The target is a cupin type-2 domain-containing protein from Dietzia. The site spans several strands and their neighboring loops, with a helix at its edge.

Target sequence: MTFREITIEPGAGTGEHCHYGQLIAVVEQGELTHYADIHPGGVHVYSAGESIIEGAGYPHEGRNEGDEDVVLMVTYVIPEGKPLAETDLANCDH

Starting binder, a nanobody: EVQLQESGGGLVQAGGSLRLSCAASGSISSFSWMGWYRQAPGKQREVVAVIYSSGRTIYVDSVKGRFTISRDNAKNTVYLQMNSLKPEDTAVYYCNVQPKEWLSKDEWGKGTLVTVSS

Backbone model:
């Protein structure tokens, strides 16, 4: 398992990517706008105090479309030897 | 640095169509995202349609089936085809681009006004 704190400035985002395992995040500050086909309508906003569970394989992106920093506390449950994020989308589910 | 130029806005009657264009200028080594947002008077800016570098698209429910986002990678241009326009589609439409770099900031166009009259 790997733990990270991620800060996303207003107007910034993660880029489209997927994971080889599960990612569990808590929004500590701000509102994260999460784009993925798994959401009804393709987008969901996570507010401070909410949890995000990202399963393996599907492409997604997190953006800060608000006016304060977004702070995430993230746990990666990723297979040993795999990167925390895969940015070559040919390796993601379709 | 990316500069964005929107075009194609204007006045159209309900049921009509418009095609918005957003041309990116300057050097883009890569982008993860190009999209259209809109802001009606007295309302917050909202996402309309997004196209990823992969070609994958996302639409909000209110425009599904009526709007189509597409792009021309050779021209670094994104398009929004708006069909079956309704008065509630009246807004300033903004183009938005985000580079692939982790946590890089997006860039916004200046907007183009779309007015749909009954």
């Amino acid at each position: 398992m790997t733990f990270r704190e991620i800060t996303i400035e207003p107007g910034a985002g993660t880029g489209e990517h997927c994971h080889y395992g599960q990612l569990i995040a808590v929004v500590e500050q701000g509102e994260l706008t999460h784009y993925a086909d798994i959401h009804p309508g393709g987008v969901h906003v996570y507010s401070a105090g909410e949890s995000i569970i990202e399963g393996a394989g599907y492409p997604h992106e997190g953006r800060n479309e608000g006016d304060e920093d977004v702070v995430l506390m993230v746990t990666y449950v990723i297979p040993e030897g795999k990167p925390l994020a895969e940015t070559d989308l040919a390796n993601c589910d379709h | 640095e990316v500069q964005l130029q929107e075009s194609g806005g204007g006045l159209v009657q309900a049921g009509g169509s418009l095609r918005l264009s957003c041309a990116a200028s300057g050097s883009i080594s890569s982008f993860s995202w190009m999209g259209w947002y809109r802001q009606a008077p007295g309302k917050q800016r909202e996402v309309v349609a997004v196209i990823y570098s992969s070609g994958r698209t996302i639409y909000v429910d209110s425009v599904k089936g009526r709007f189509t986002i597409s792009r021309d990678n050779a021209k670094n241009t994104v398009y929004l085809q708006m069909n079956s326009l309704k008065p509630e589609d009246t807004a300033v439409y903004y183009c938005n681009v985000q580079p692939k770099e982790w946590l890089s900031k997006d860039e916004w166009g200046k907007g183009t006004l779309v007015t749909v009259s009954s």

All structures and changes in binding here come from computation, not measurement. Numbering is sequential along each chain, rather than by an antibody scheme, and residues belong to the binder unless marked as the target's. Each variant builds on the current lead, the best design so far.

## Variant 1

In CDR2, Arg56 forms salt bridges with target Glu16 and Asp37, while Ile58 rests against target Tyr35 and Gly42. If the starting design acquires Arg56 to Ile and Ile58 to Val, which way does binding move?

Prediction: Downward, most likely, and no reliable complex emerges. Losing the salt bridges is a plausible cause, though the smaller valine may contribute. The starting design stays.

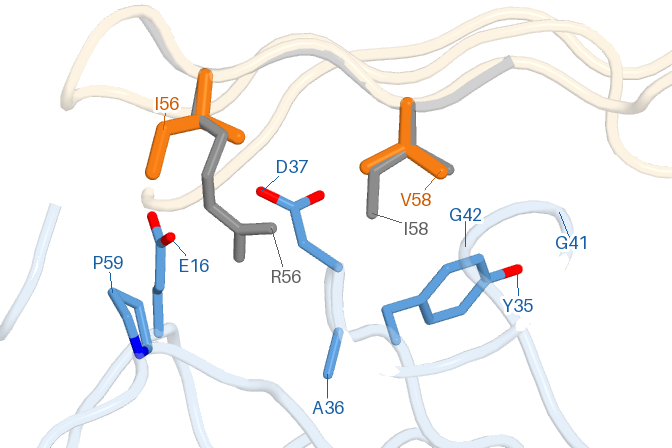
Arg56 to Ile and Ile58 to Val, overlaid on the earlier pose near target Glu16, Tyr35 and Asp37, with old side chains gray, new ones orange and target residues blue. Only one of the repeated predictions is pictured each time, with dashes for its possible hydrogen bonds; the text goes by what most predictions agree on, which may be fewer bonds.

## Variant 2

Val50 grazes target Tyr35, Arg56 pairs with target Glu16 and Asp37, and Gln98 in CDR3 hydrogen-bonds to the target's Arg63 and Gly13 backbone. Does binding rise after Val50 to Ile, Arg56 to Met and Gln98 to Tyr?

Prediction: No, it falls, and the binder's placement is uncertain. Methionine cannot form salt bridges, and tyrosine may fit poorly against the target loop.

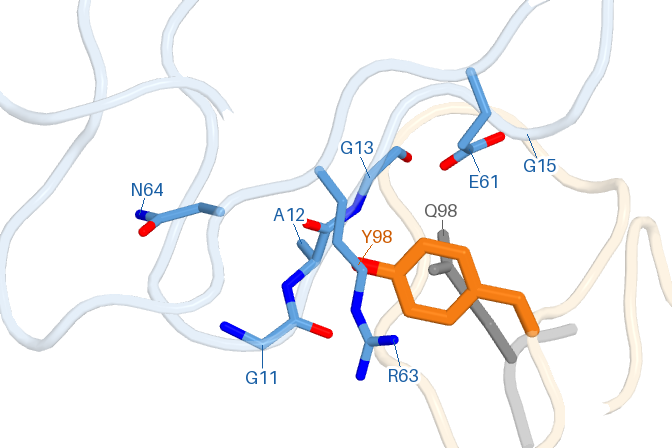
Gln98 to Tyr, near target Gly13 and Arg63.

## Variant 3

Ser32 in CDR1 lightly contacts target Gly15, Glu16 and Glu61. Does the nanobody bind better with Ser32 to Tyr?

Prediction: No, worse. There is no dependable structure to inspect, but a large ring may crowd this spot.

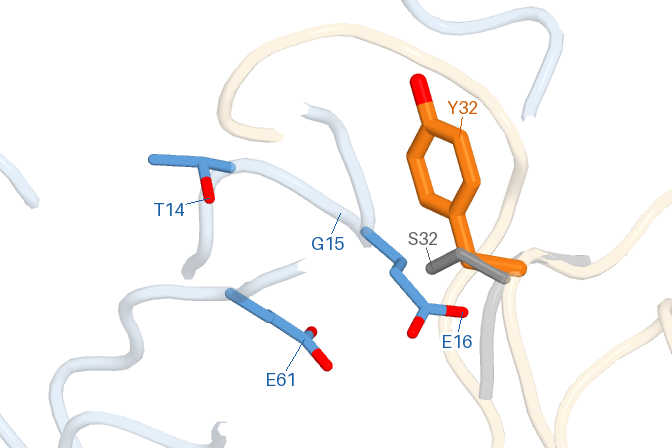
Ser32 to Tyr, beside target Gly15, Glu16 and Glu61.

## Variant 4

Trp33 in CDR1 lies against target Tyr35, Glu61 and Arg63. Tyr59 in CDR2 skims target Gly41, and Ser104 in CDR3 skims target residues 11–13. Which way would binding move with Trp33 to Arg, Tyr59 to His and Ser104 to Ala?

Prediction: Sharply upward, making this the current lead. Arg33 keeps the packing and adds a salt bridge to target Glu61, despite the like charge of target Arg63 nearby. His59 and Ala104 remain marginal contacts. The bridge could explain the gain, but the three substitutions are not separated here.

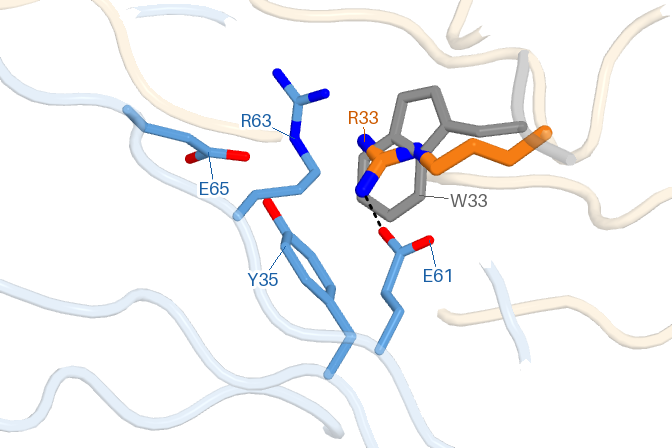
Trp33 to Arg, among target Tyr35, Glu61, Arg63 and Glu65.

## Variant 5

Tyr52 in CDR2 presses against target Glu16 and Glu61, hydrogen-bonding to the latter. Can you determine whether binding rises after Tyr52 to Ile?

Prediction: It falls steeply. Ile52 still meets target Glu16 but loses both interactions with target Glu61. This lone substitution suggests that tyrosine's reach and hydroxyl suit the acidic patch far better than a short hydrocarbon does.

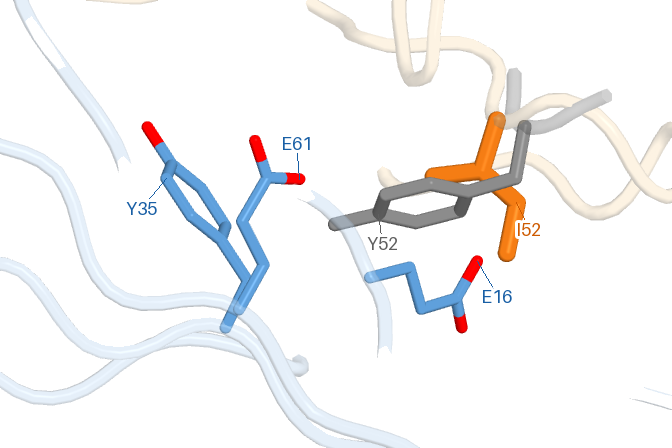
Tyr52 to Ile, with target Glu16, Tyr35 and Glu61.

## Variant 6

Arg33, Tyr52 and Arg56 together engage the target's acidic Glu16, Asp37 and Glu61. Is binding better with Arg33 to Trp, Tyr52 to Lys and Arg56 to Tyr?

Prediction: No, far worse, with no trustworthy binding arrangement. The new lysine apparently cannot make up for removing both arginines and the tyrosine at 52.

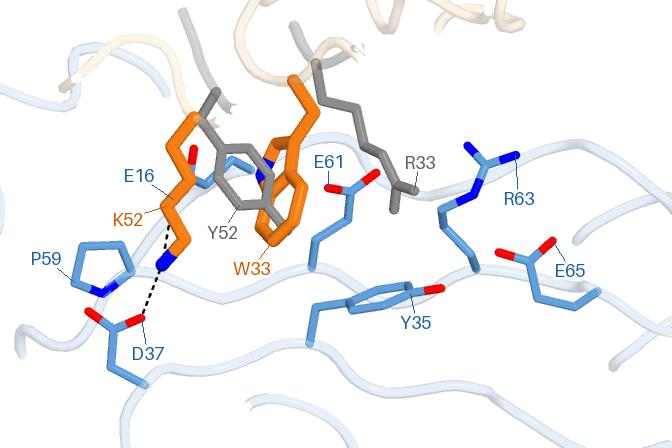
Arg33 to Trp and Tyr52 to Lys, near target Glu16, Tyr35 and Glu61.

## Variant 7

Arg33 pairs with target Glu61. Ser54 in CDR2 brushes target Glu16 and Leu89, and Ala104 brushes target residues 11–13. Suppose the current lead acquires Arg33 to Glu, Ser54 to Thr and Ala104 to Arg: where does binding go?

Prediction: Far downward, leaving the complex poorly defined. Glu33 would face a negative charge on target Glu61, so repulsion is a reasonable guess, though the bulky Arg104 could also interfere.

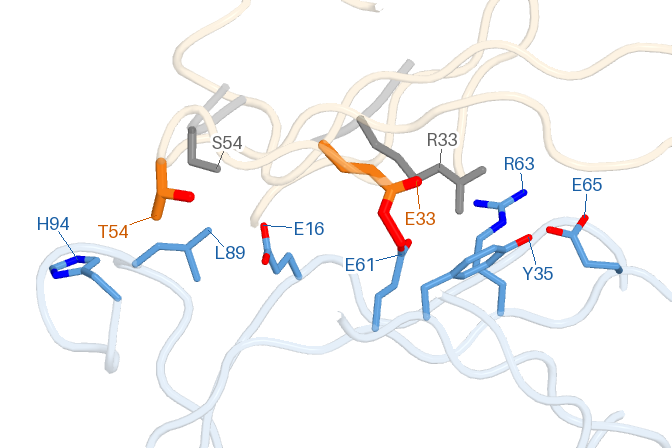
Arg33 to Glu and Ser54 to Thr, near target Glu16, Glu61 and Leu89.

## Variant 8

Ile58 contacts target Tyr35 and Gly42. In CDR3, Asn96 just reaches target Arg63, while Leu103 nestles against target Ile8 and Thr14 and shares a backbone hydrogen bond with target Gly13. Does binding rise after Ile58 to Met, Asn96 to Arg and Leu103 to Glu?

Prediction: No, it drops greatly, and the binder cannot be placed reliably. Possible causes include putting a charge against nonpolar target Ile8 and another arginine beside target Arg63.

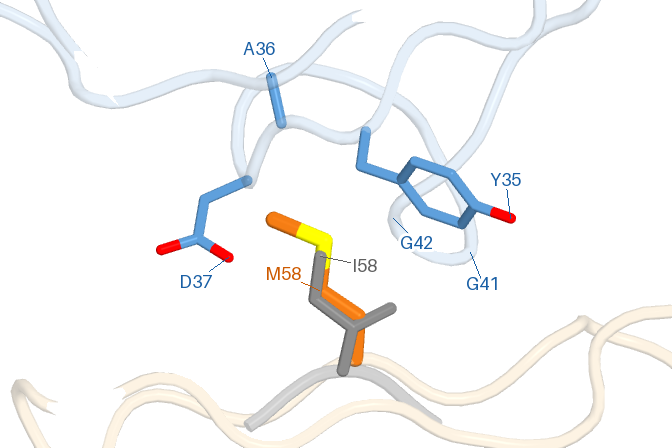
Ile58 to Met, beside target Tyr35 and Gly42.

## Variant 9

Val50 in CDR2 now leans on target Tyr35, and Arg56 bridges target Glu16 and Asp37. Does the nanobody bind better with Val50 to Asp and Arg56 to Phe?

Prediction: No, much worse, without a convincing complex. Both substitutions make the binder more negative opposite an acidic surface, which probably compounds the loss of the salt bridges.

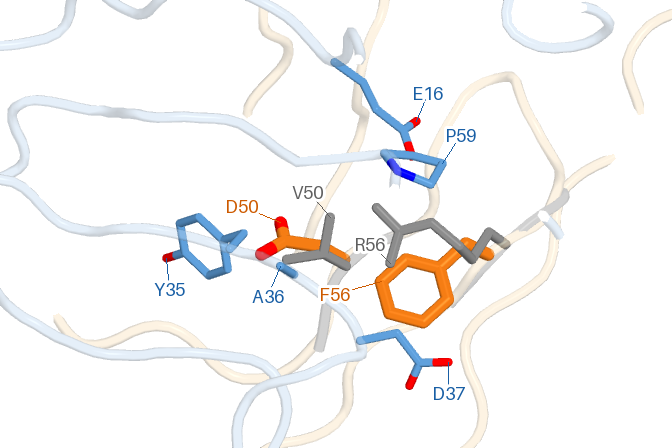
Val50 to Asp and Arg56 to Phe, near target Glu16, Tyr35 and Asp37.

## Variant 10

Ile58 sits against target Tyr35 and Gly42, and Asn96 has only slight contact with target Arg63. Given Ile58 to Trp and Asn96 to Ser, which direction would binding take?

Prediction: Probably neither; it stays about level, and the current lead stands. Trp58 extends to target Val43 and hydrogen-bonds to the target's Gly41 backbone, while Ser96 makes no lasting contact. Val47 and Val50 lose their packing against target Tyr35, perhaps offsetting the gains.

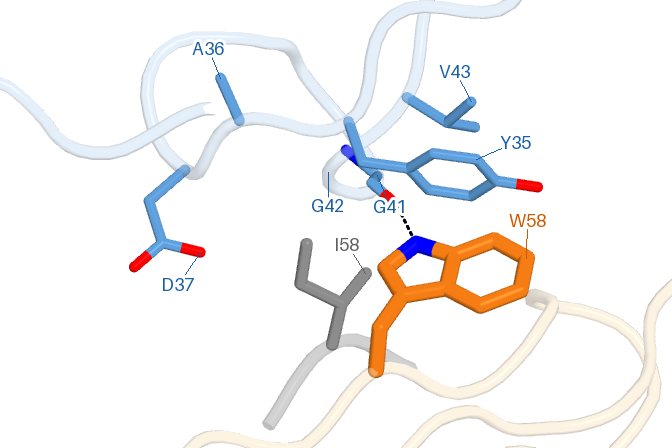
Ile58 to Trp, with target Tyr35, Gly41, Gly42 and Val43.

## Variant 11

Ser32 lies at the fringe of target Gly15 and Glu16, and Ser54 at that of target Glu16 and Leu89. Can you determine whether binding rises after Ser32 to Asn and Ser54 to Tyr?

Prediction: It falls. Asn32 hydrogen-bonds to the target's Glu61 and Glu16 backbone, and Tyr54 meets target Leu89. However, Tyr37 and Gln98 lose hydrogen bonds to target Tyr35 and Arg63, respectively. The larger side chains may gain local contacts by disturbing the overall fit.

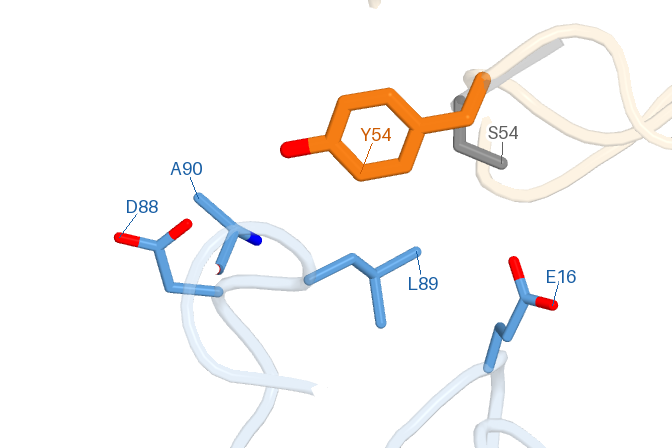
Ser54 to Tyr, near target Glu16 and Leu89.

## Variant 12

Arg33 forms a salt bridge with target Glu61, and Gln98 hydrogen-bonds to target Arg63. Is binding better with Arg33 to Phe and Gln98 to Ser?

Prediction: No, far worse. Ser98 keeps the hydrogen bond, and Phe33 still touches target Tyr35 and Arg63, but no longer target Glu61. The missing charge pair is a likely factor, although Lys105 also loses packing against target Pro10 and Gly11.

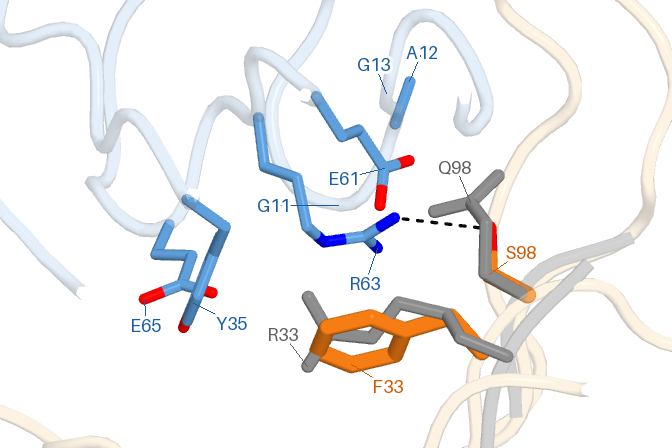
Arg33 to Phe and Gln98 to Ser, near target Tyr35, Glu61 and Arg63.

## Variant 13

Ile58 rests on target Tyr35 and Gly42, while Ala104 skims target residues 11–13. If the current lead acquires Ile58 to Tyr and Ala104 to Ser, which way does binding move?

Prediction: Upward, most likely, and this becomes the current lead. Tyr58 keeps isoleucine's contacts and adds target Val43, Ser104 remains peripheral, and Gln98 regains its hydrogen bond to the target's Gly13 backbone. Broader packing may help, but tryptophan reaches equally far in variant 10 without a net gain, so the contacts explain this only partly.

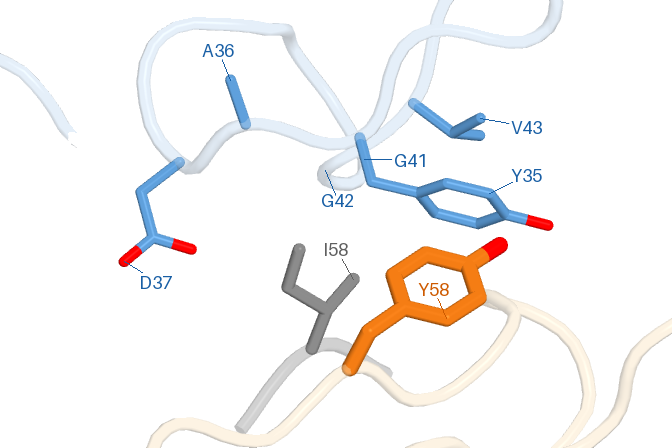
Ile58 to Tyr, against target Tyr35, Gly42 and Val43.

## Variant 14

Gln98 lies against target Gly13, hydrogen-bonding to its backbone and to target Arg63. Does binding rise after Gln98 to Glu?

Prediction: Yes, it rises, and the substitution joins the current lead. Glu98 forms a salt bridge with target Arg63 and a hydrogen bond to the target's Gly15 backbone. Glutamate adds charge with almost no change in shape, and the attraction seems to outweigh repulsion from nearby target Glu61.

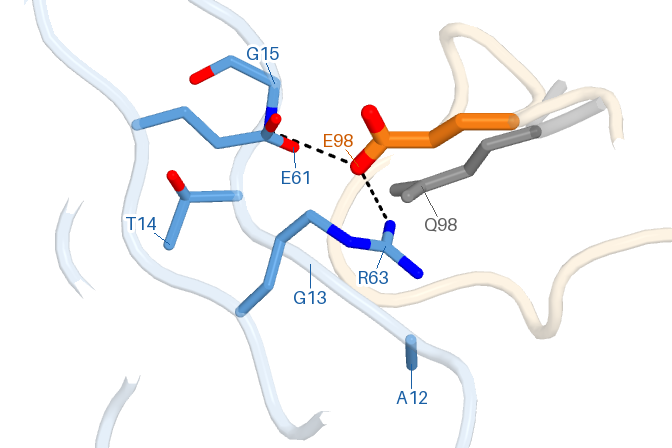
Gln98 to Glu, among target Gly15, Glu61 and Arg63.

## Variant 15

Phe31 in CDR1 and Lys100 in CDR3 have no persistent target contacts, and Ser104 only grazes target residues 11–13. Does the nanobody bind better with Phe31 to Ile, Lys100 to Gly and Ser104 to Ala?

Prediction: No, about the same, so none is kept. The replacements are just as detached as the originals, which probably explains the tolerance.

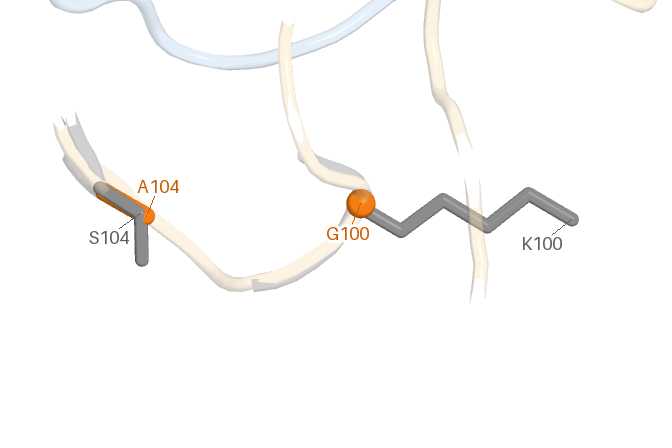
Ser104 to Ala and Lys100 to Gly, with no target residue close enough to draw.

## Variant 16

Arg56 pairs with target Glu16 and Asp37 and touches target Pro59, while Tyr58 covers target Tyr35, Gly42 and Val43. Where would binding go with Arg56 to Phe and Tyr58 to Lys?

Prediction: Steeply downward, with no credible placement on the target. A positive charge at 58 apparently cannot replace the one at 56, and losing the tyrosine ring may add to the cost.

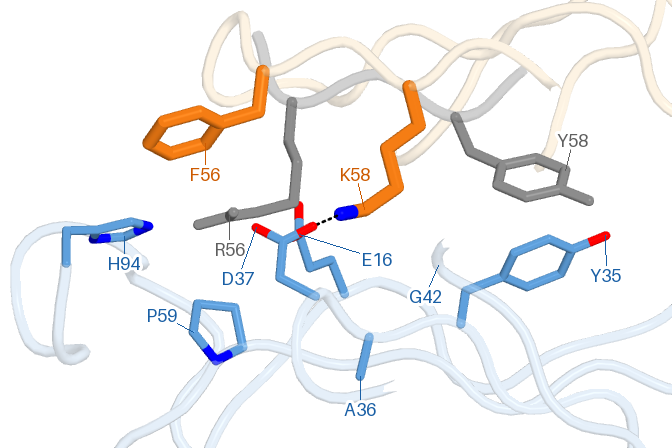
Arg56 to Phe and Tyr58 to Lys, near target Glu16, Tyr35 and Asp37.

## Variant 17

Arg33 now bridges both target Glu61 and Glu65 while lying against target Arg63. Can you determine whether binding rises after Arg33 to Lys?

Prediction: It falls sharply, and the complex becomes uncertain. Since lysine is also positive, charge alone seems insufficient. Arginine's longer reach and flat guanidinium group probably let it span two acids in a way that a single amine cannot.

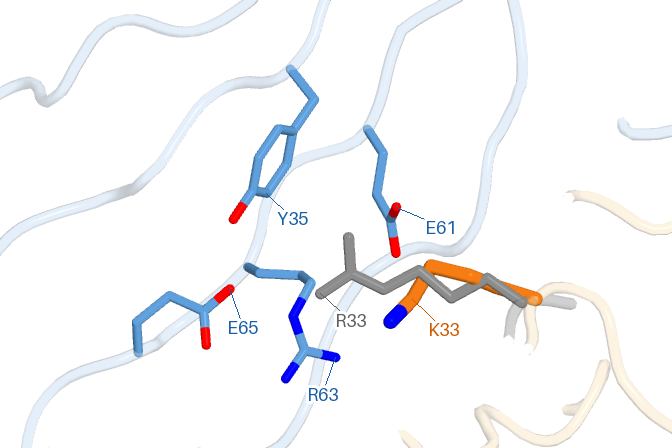
Arg33 to Lys, among target Glu61, Arg63 and Glu65.

## Variant 18

Tyr52 contacts target Glu16 and hydrogen-bonds to target Glu61, while Lys105 in CDR3 pairs with target Glu9. Is binding better with Tyr52 to Asn and Lys105 to Arg?

Prediction: No, far worse. Arg105 preserves the salt bridge, and Asn52 hydrogen-bonds to target Glu16 but gives up target Glu61. As in variant 5, losing the tyrosine is the likelier explanation.

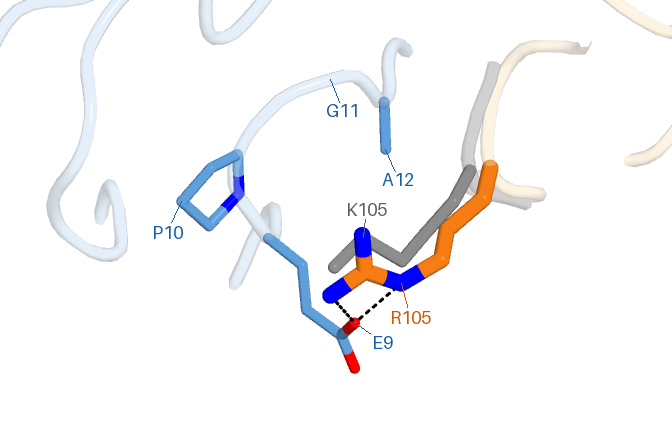
Lys105 to Arg, beside target Glu9 and Pro10.

## What the predictions favor

The best design overall is variant 14, predicted to bind far better than the start. It carries Trp33 to Arg, Ile58 to Tyr, Tyr59 to His and Gln98 to Glu.

Final sequence: EVQLQESGGGLVQAGGSLRLSCAASGSISSFSRMGWYRQAPGKQREVVAVIYSSGRTYHVDSVKGRFTISRDNAKNTVYLQMNSLKPEDTAVYYCNVEPKEWLSKDEWGKGTLVTVSS

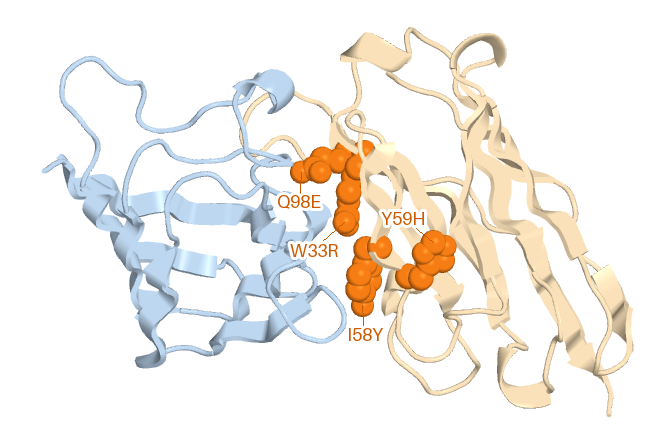
The final complex, with the target pale blue, the binder pale orange and side chains that differ from the start as orange spheres.

The predictions favor matching the target's charges with side chains of suitable shape. That means arginine at binder position 33 for target Glu61 and Glu65, tyrosine at 52 across target Glu16 and Glu61, and glutamate at 98 for target Arg63. Arg56, facing target Glu16 and Asp37, also appears important: every variant lacking it fares worse, though each carries other substitutions.

Around this polar center, the favored design lays Tyr58 over target Tyr35 and Val43. Its CDR3 sets hydrophobic Trp102 and Leu103 against target Ile6 and Ile8, and pairs Lys105 and Asp106 with target Glu9 and Arg63, although none of these is tested alone.

Binder positions 31, 100 and 104 appear to tolerate smaller side chains. The predictions argue against enlarging Ser32, shortening Tyr52, removing the charge at 56, or replacing Arg33, even with lysine.